Side-chain swaps in an antibody Fv designed against the mua-3 SEA domain

The target is the SEA domain of mua-3, a transmembrane cell adhesion receptor from Caenorhabditis elegans. The site spans several strands, their neighbouring loops and a helix. All effects on binding described here are predicted by computation, as are the structures, and none has been measured.

Target sequence: EVQETPFELRVVTRDQRPLMYSTEFGSQKSPSYVEIVELFEKNMARTFGGTSLAPRYVNTKVDYITHPKTKNSSWDQGLLFKYEVQTTKSQSQPIDECELWKQMQASLDRTNGAIGGGSLRVASDTD

Starting Fv: VH: QVQLVQSGAEVKKPGASVKVSCKAFGYDFTFYYIHWVRQAPGQGLEWVGWIKPNSGKTNYAQKFQGRVTMTRDTSISTAYMELSRLRSDDTAVYYCARPFNQASILDIWGQGTMVTVSS VL: DIQMTQSPSSVSASVGDRVTIACRASESIIKDLNWYQQRPGKAPQLLIYAASKLQSGVPSRFSGSGSGTDFTLTINSLQPEDFATYYCQQEYSLPWTFGGGTKLEIK

Modelled complex:
Amino acid sequence: EVQETPFELRVVTRDQRPLMYSTEFGSQKSPSYVEIVELFEKNMARTFGGTSLAPRYVNTKVDYITHPKTKNSSWDQGLLFKYEVQTTKSQSQPIDECELWKQMQASLDRTNGAIGGGSLRVASDTD
Amino acid sequence: QVQLVQSGAEVKKPGASVKVSCKAFGYDFTFYYIHWVRQAPGQGLEWVGWIKPNSGKTNYAQKFQGRVTMTRDTSISTAYMELSRLRSDDTAVYYCARPFNQASILDIWGQGTMVTVSS
Amino acid sequence: DIQMTQSPSSVSASVGDRVTIACRASESIIKDLNWYQQRPGKAPQLLIYAASKLQSGVPSRFSGSGSGTDFTLTINSLQPEDFATYYCQQEYSLPWTFGGGTKLEIK
């Protein structure tokens, strides 16, 4: 039994090249979508695997990718990943979504924005 | 536990300003954006803007640009929305809301603050 | 700005009925669509996010579907406490916009 916590991240580069939203990322059957989602999910698992939350971490699942203008109309670079972090349920020790975010952010800080130290990089400020 | 508590109802004359407060309880105030949404009597909901409490950065709907100012005081976990040059069509309940994730999916809403603008 | 159109504007139904509320966006919003319930005199409450994801604590009789421009909220087996106004809201682009609401009245 799992608890799902929704998050979003703006990923701005892959291998130091700019990512731009296009219709290929709006289709879950697209090879580009499948590839980048697998990469994102793998690197997010690496992120949480190195934290104190690892015993409670189950998976990261991307729901869909959307345009970063959803957060700021001036943002035209990047892909906004809408995803869920899945953790084990516990009534006595519920997981705080703020703690999940803080662990992820700490990992991003250590890797200068690279998710799990991989090729996908977030902006330093997601406003 | 997690809640947003807003200041009380206000009655204002056209041309005045109003400042509504929104105090956060039970969570890390600086982690989550605060959004402001208003609802005129008998009408639907209208997004006014957001503030990011950690940095103070804001984003306002174009309709309110130049008349709205959103601020916060992190030492008392309180966000503020000030609307100036009030008109009768600014009469509404003003809500603050906190997203479920950091920035979106509005989950926790304040109780609302009625602002009445009448001559 | 993206316009959100809800239909119907009101509906009367009996306890136990199945109710469907439609929401149409003026351009594709992918799945960036939330549904809210608002009881008289109260703040809105989140029901569904990302078009189909049920918020914690929301009864399973509520469901959402759709993507792109056409979205649906369904209430199966209507209960007395479901008597409220329902709003859709897009979060695909700023400014965020809401549908005009659907008022659900119990016969």
């Amino acid at each position: 039994e799992v608890q799902e916590t929704p998050f979003e991240l703006r990923v701005v580069t892959r291998d130091q090249r700019p990512l731009m939203y296009s219709t290929e990322f709006g289709s879950q059957k697209s090879p580009s979508y499948v590839e980048i989602v697998e990469l994102f999910e793998k690197n997010m698992a690496r992120t949480f695997g190195g934290t104190s939350l690892a015993p409670r971490y189950v998976n990261t699942k991307v729901d869909y990718i959307t345009h970063p203008k959803t957060k700021n109309s001036s943002w035209d670079q990047g892909l906004l990943f809408k995803y869920e972090v899945q953790t084990t349920k516990s009534q006595s020790q519920p997981i705080d979504e703020c703690e999940l975010w803080k662990q992820m952010q700490a990992s991003l800080d250590r890797t200068n924005g690279a998710i799990g130290g991989g090729s996908l990089r977030v902006a330093s400020d997601t406003d | 536990q997690v809640q947003l508590v807003q200041s009380g109802a206000e009655v204002k004359k056209p041309g005045a300003s109003v400042k509504v407060s929104c105090k956060a309880f039970g969570y890390d105030f600086t982690f989550y954006y605060i959004h402001w949404v208003r609802q005129a009597p008998g009408q639907g909901l209208e997004w006014v803007g957001w503030i990011k409490p950690n940095s103070g950065k804001t984003n306002y709907a174009q309709k309110f640009q130049g008349r709205v100012t959103m601020t916060r005081d992190t030492s008392i976990s309180t966000a503020y929305m000030e609307l100036s040059r009030l008109r009768s069509d600014d009469t509404a309940v003003y809500y603050c809301a906190r997203p479920f994730n950091q920035a979106s999916i509005l989950d926790i809403w304040g109780q609302g603050t009625m602002v009445t603008v009448s001559s | 700005d993206i316009q959100m159109t809800q239909s119907p504007s009101s509906v009367s139904a009996s306890v136990g009925d199945r109710v469907t509320i439609a929401c149409r966006a003026s351009e594709s919003i992918i799945k960036d669509l939330n549904w809210y319930q608002q009881r008289p005199g109260k703040a809105p409450q989140l029901l569904i996010y990302a078009a189909s994801k049920l918020q914690s604590g929301v009864p399973s009789r509520f469901s959402g579907s759709g993507s792109g421009t056409d979205f649906t909220l369904t209430i199966n087996s209507l209960q007395p406490e479901d008597f409220a106004t329902y709003y859709c809201q897009q979060e695909y682009s700023l400014p965020w916009t809401f549908g005009g609401g659907t008022k659900l009245e119990i016969k």

Numbering is sequential along each chain rather than following an antibody scheme. Binder residues are marked heavy-chain or light-chain, and residues without a chain label belong to the target. The starting Fv is the first lead.

1. The first swap is heavy-chain Ile105 to Lys, at a CDR-H3 position with no stable target contact. The variant probably ranks worse than the starting Fv and is dropped. The lysine lies against Pro6 but also near Lys82, and the binder shifts on the target. Repulsion between the two positive charges is a plausible cause.

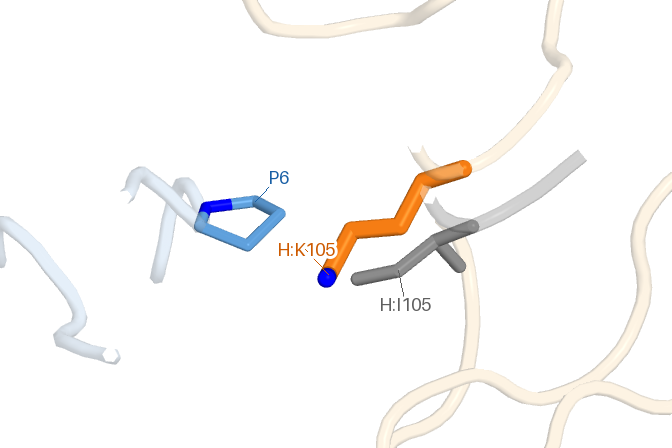
Heavy-chain Ile105 to Lys beside Pro6, with the old side chain in gray, the new one in orange and the target in blue. In every panel, a dashed line is a polar contact in that particular model; the text goes by what most predictions agree on, which may be fewer bonds.

2. Light-chain Glu91 to Asp shortens a CDR-L3 side chain that forms a salt bridge with Lys82. The modelled interface deteriorates, so the glutamate stays. The variant cannot be placed reliably on the target, which leaves its contacts unknown. Since the charge is unchanged, the shorter reach may be responsible.

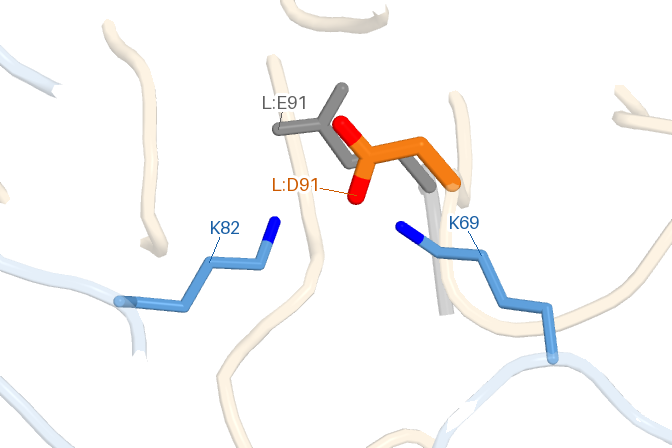
Light-chain Glu91 to Asp, shown with target Lys69 and Lys82.

3. Heavy-chain Pro53 to Ser, in CDR-H2, accompanies light-chain Lys31 to Arg, in CDR-L1. The proline has no lasting target contact, while the lysine rests on Tyr64. This variant ranks better and becomes the current lead. The arginine keeps that packing, forms a salt bridge with Asp63 and hydrogen-bonds to its backbone; a backbone hydrogen bond to Tyr64 also appears. Light-chain Lys53 loses its own bridge to Asp63. The serine makes no steady contact but could alter its loop, so neither swap can be credited alone.

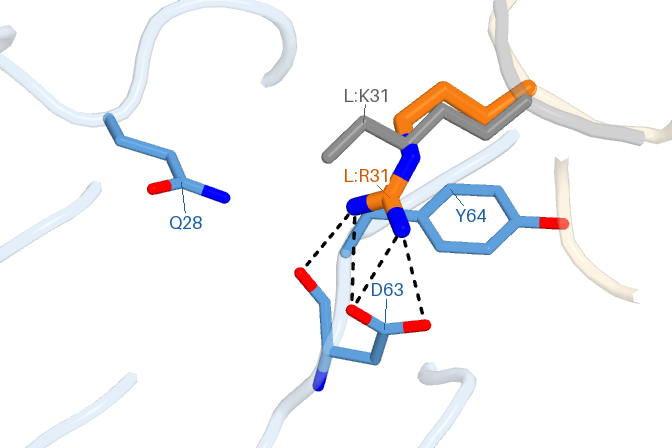
Light-chain Lys31 to Arg, shown with target Gln28, Asp63 and Tyr64.

4. Heavy-chain Ala103 to Gly and light-chain Leu94 to Asp alter CDR-H3 and CDR-L3 residues that do not consistently touch the target. The modelled interface improves, and both swaps join the current lead. The aspartate lies against Lys71, where an acid plausibly suits a lysine-rich loop. The glycine gains no contact, but nearby heavy-chain Asn101 trades a hydrogen bond to Glu8 for packing against Phe7. Either swap could underlie the gain.

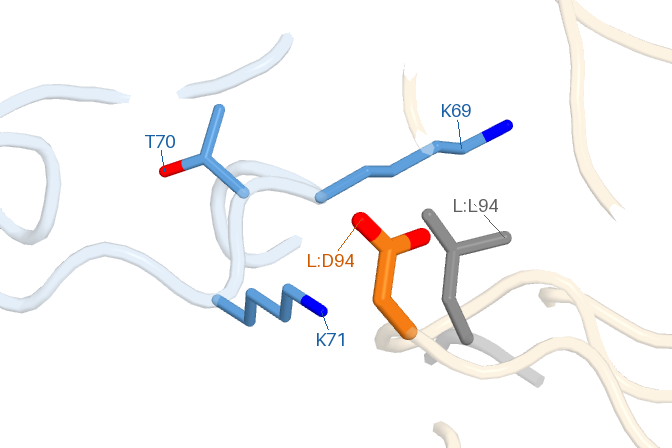
Light-chain Leu94 to Asp, shown with target Lys69, Thr70 and Lys71.

5. Heavy-chain Asn101 to Phe is paired with light-chain Arg31 to Lys. The asparagine touches Phe7, and the arginine engages Asp63 and Tyr64. The pair ranks worse than the current lead and is set aside. The phenylalanine reaches Phe7, Glu97, Cys98 and Trp101, but heavy-chain Gln102 loses its contact with Trp101, and the lysine lacks the Asp63 salt bridge. The rigid ring may crowd its neighbour, although this variant does not separate the swaps.

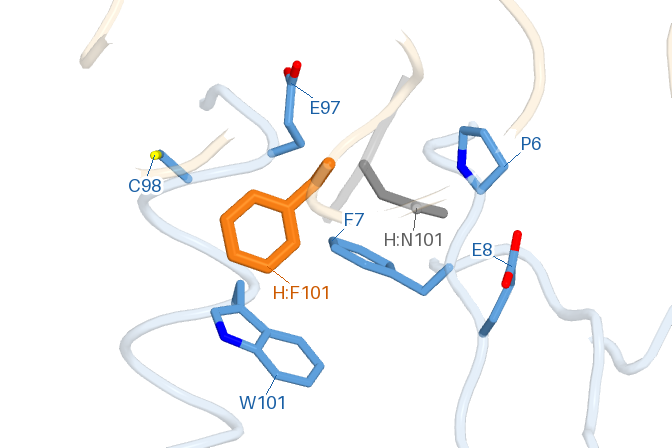
Heavy-chain Asn101 to Phe among target Phe7, Glu97, Cys98 and Trp101.

6. Heavy-chain Gln102 to Met changes a CDR-H3 residue resting on Trp101, while light-chain Arg31 to Lys changes the partner of Asp63 and Tyr64. The ranking is essentially unchanged, and the current lead stands. Methionine also rests on Trp101, and the lysine holds Tyr64 without bridging to Asp63. A flexible, uncharged side chain appears sufficient against the tryptophan.

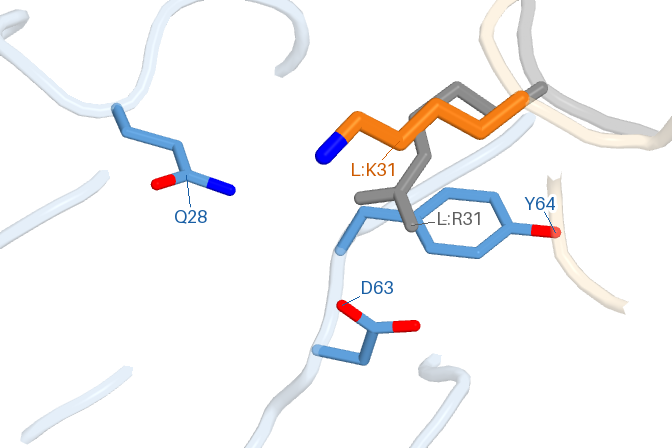
Light-chain Arg31 to Lys, shown with target Gln28, Asp63 and Tyr64.

7. Light-chain Ile30 to Asn and light-chain Asp32 to Ser both fall in CDR-L1. The isoleucine nestles against Tyr21, Tyr64 and Thr66, and the aspartate packs and hydrogen-bonds with the latter two. The modelled interface deteriorates, and neither swap is kept. The asparagine hydrogen-bonds to Thr66 but packs only against Tyr64, while the serine bonds to Tyr64 and loses Thr66. Thinner coverage of this largely aromatic patch is the likely cost.

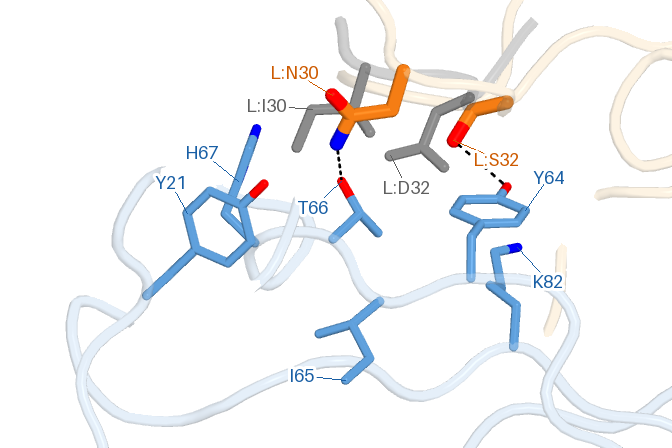
Light-chain Ile30 to Asn and light-chain Asp32 to Ser, with target residues including Tyr21, Tyr64 and Thr66.

8. Heavy-chain Gln102 to Lys replaces the residue lying on Trp101, and light-chain Arg31 to Lys replaces the one engaging Asp63 and Tyr64. This combination ranks far worse and is discarded. The heavy-chain lysine still touches Trp101 and adds a salt bridge with Asp127, while the Asp63 bridge disappears. Heavy-chain Tyr32 and heavy-chain Asn101 stop packing against Glu97 and Phe7, respectively. The new charge pair may draw CDR-H3 away from a more useful position.

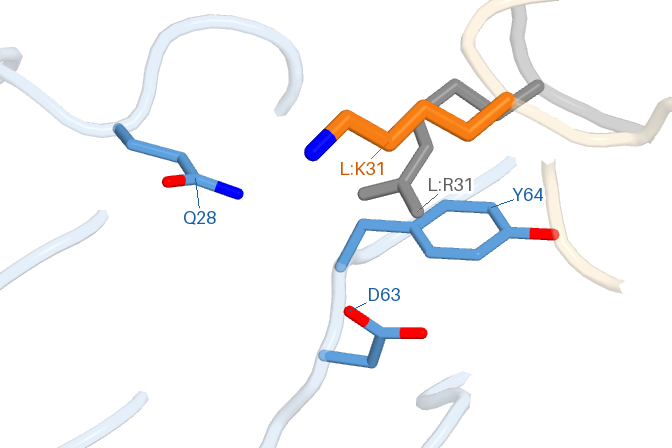
Light-chain Arg31 to Lys near target Gln28, Asp63 and Tyr64.

9. Heavy-chain Lys52 to Ser, at a CDR-H2 position without a steady contact in the current lead, comes with light-chain Arg31 to Leu, beside Asp63 and Tyr64. The variant probably ranks worse, so the lead is retained. The serine likewise finds no partner, and the leucine keeps Tyr64 but cannot pair with Asp63. Light-chain Lys53 also loses its salt bridge with Glu84. Removing two positive charges near acidic parts of the target may be unfavorable.

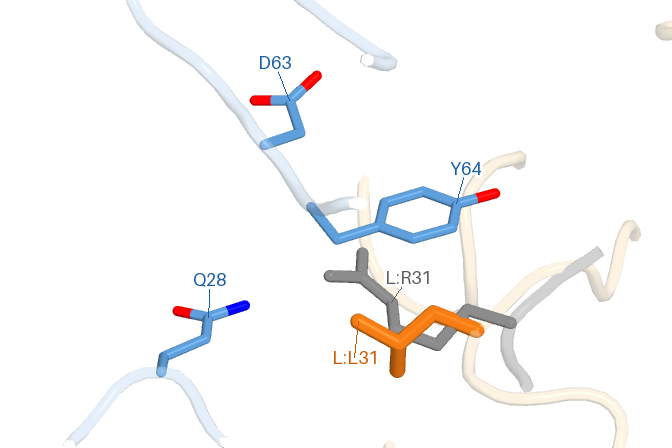
Light-chain Arg31 to Leu, shown with target Gln28, Asp63 and Tyr64.

10. Light-chain Arg31 to Trp is combined with light-chain Tyr92 to Thr. The arginine contacts Asp63 and Tyr64, and the CDR-L3 tyrosine leans on His67. The modelled interface deteriorates sharply, and both swaps are rejected. No trustworthy arrangement of the complex emerges, so contacts cannot explain the result. Added bulk in CDR-L1 and lost aromatic packing in CDR-L3 are both possibilities.

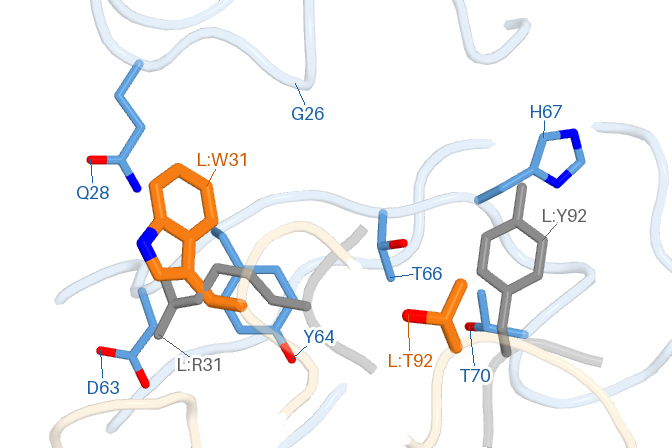
Light-chain Arg31 to Trp and light-chain Tyr92 to Thr, with target residues including Asp63, Tyr64 and His67.

11. Heavy-chain Lys52 to Arg accompanies light-chain Asp32 to Tyr. The lysine has no stable partner, whereas the aspartate packs and hydrogen-bonds with Tyr64 and Thr66. The variant ranks far worse, leaving the current lead in place. Its position on the target is too uncertain to assign contacts. A large ring may not fit where the short acid sits, though the heavy-chain swap could also contribute.

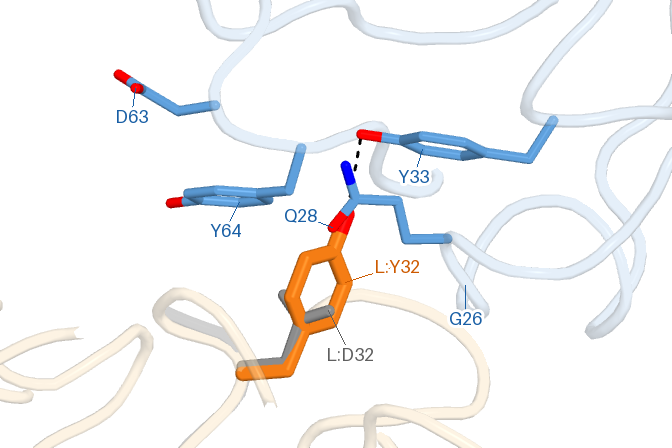
Light-chain Asp32 to Tyr, with the old binder laid onto the new pose, near target Gln28, Tyr33, Asp63 and Tyr64.

12. Light-chain Arg31 to Lys now occurs alone, at the contact with Asp63 and Tyr64. The variant ranks about level with the current lead, which keeps its arginine. Lysine preserves the packing and backbone hydrogen bond with Tyr64 but not the Asp63 salt bridge, which therefore seems dispensable here. By inference, the heavy-chain swaps are the likelier causes of the declines in variants 5 and 8.

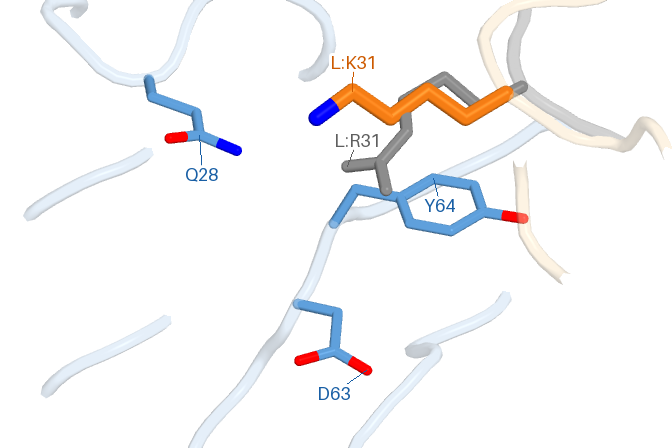
Light-chain Arg31 to Lys alongside target Gln28, Asp63 and Tyr64.

13. Heavy-chain Gln102 to Arg and light-chain Arg31 to Leu alter the contact with Trp101 and those with Asp63 and Tyr64, respectively. The modelled interface deteriorates, and the pair is not carried forward. The new arginine leaves Trp101 for a salt bridge with Asp125, while the leucine retains only Tyr64. As in variant 8, heavy-chain Tyr32 stops packing against Glu97. Positive charge may suit this CDR-H3 position poorly, but the leucine could share responsibility.

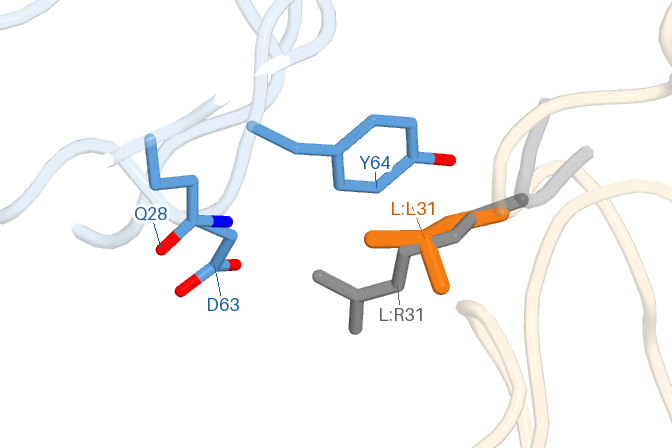
Light-chain Arg31 to Leu near target Gln28, Asp63 and Tyr64.

14. Light-chain Glu91 to Tyr replaces an acid that lies against Lys69 and pairs with Lys82. The ranking hardly moves, and the glutamate is retained. The tyrosine only grazes Tyr64, Lys69 and Lys82. Taken with variant 2, this suggests that a side chain long enough to occupy the space matters more than negative charge.

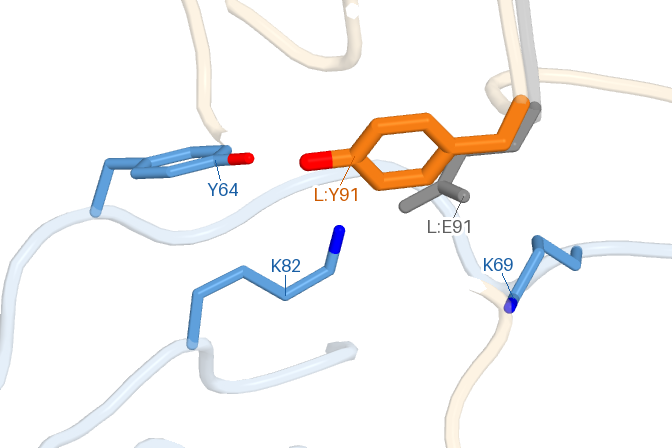
Light-chain Glu91 to Tyr, shown with target Tyr64, Lys69 and Lys82.

15. Heavy-chain Asn101 to Ile changes the CDR-H3 residue that touches Phe7. The modelled interface improves, making this variant the current lead. The isoleucine packs against Phe7, Glu97, Cys98 and Trp101, although heavy-chain Ser104 loses its hydrogen bond to Glu8. Phenylalanine reaches the same residues in variant 5, but isoleucine leaves heavy-chain Gln102 on Trp101. A compact hydrophobic side chain probably fills this space without crowding.

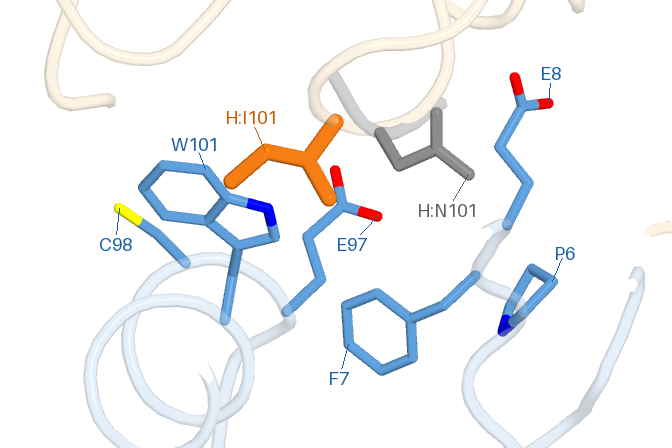
Heavy-chain Asn101 to Ile among target Phe7, Glu97, Cys98 and Trp101.

Variant 15 is the best design overall, ranking far better than the starting Fv, with a confidently predicted interface. It carries the heavy-chain swaps Pro53 to Ser, Asn101 to Ile and Ala103 to Gly, and the light-chain swaps Lys31 to Arg and Leu94 to Asp.

Final Fv: VH: QVQLVQSGAEVKKPGASVKVSCKAFGYDFTFYYIHWVRQAPGQGLEWVGWIKSNSGKTNYAQKFQGRVTMTRDTSISTAYMELSRLRSDDTAVYYCARPFIQGSILDIWGQGTMVTVSS VL: DIQMTQSPSSVSASVGDRVTIACRASESIIRDLNWYQQRPGKAPQLLIYAASKLQSGVPSRFSGSGSGTDFTLTINSLQPEDFATYYCQQEYSDPWTFGGGTKLEIK

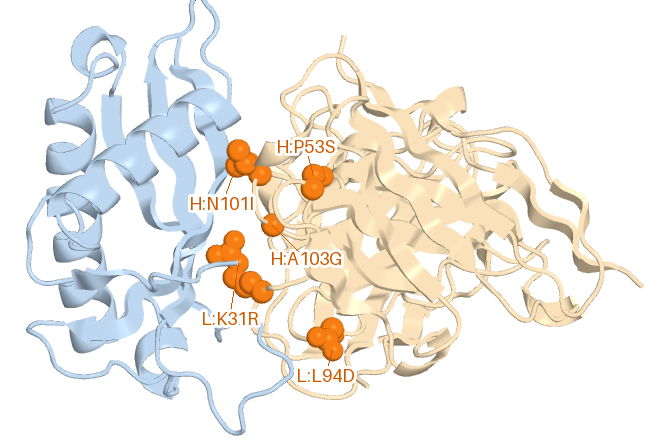
The whole final complex, with the target in pale blue, the binder in pale orange and side chains that differ from the start as orange spheres.

The predictions favor a binder that covers two aromatic patches and complements the charges around them. At Phe7 and Trp101, they favor a compact hydrophobic residue at heavy-chain 101, the only gain traced to a single swap, beside an uncharged one at heavy-chain 102. Heavy-chain Phe31, Tyr32 and Phe100 add packing, although none is varied. Around Tyr64 and Thr66, the preferred combination is isoleucine at light-chain 30, arginine or lysine at light-chain 31, and aspartate at light-chain 32. Light-chain 91 accepts glutamate or tyrosine, light-chain Tyr92 covers His67, and an acid at light-chain 94 may suit Lys71. In the final model, heavy-chain Lys52 and Lys57 pair with target Asp127.

The predictions disfavor shortening light-chain Glu91 and, less certainly, lysine at heavy-chain 105. Paired swaps also argue against phenylalanine at heavy-chain 101, positive charge at heavy-chain 102, and large rings at light-chain 31 or 32. An added salt bridge does not ensure stronger predicted binding, particularly when existing packing is lost.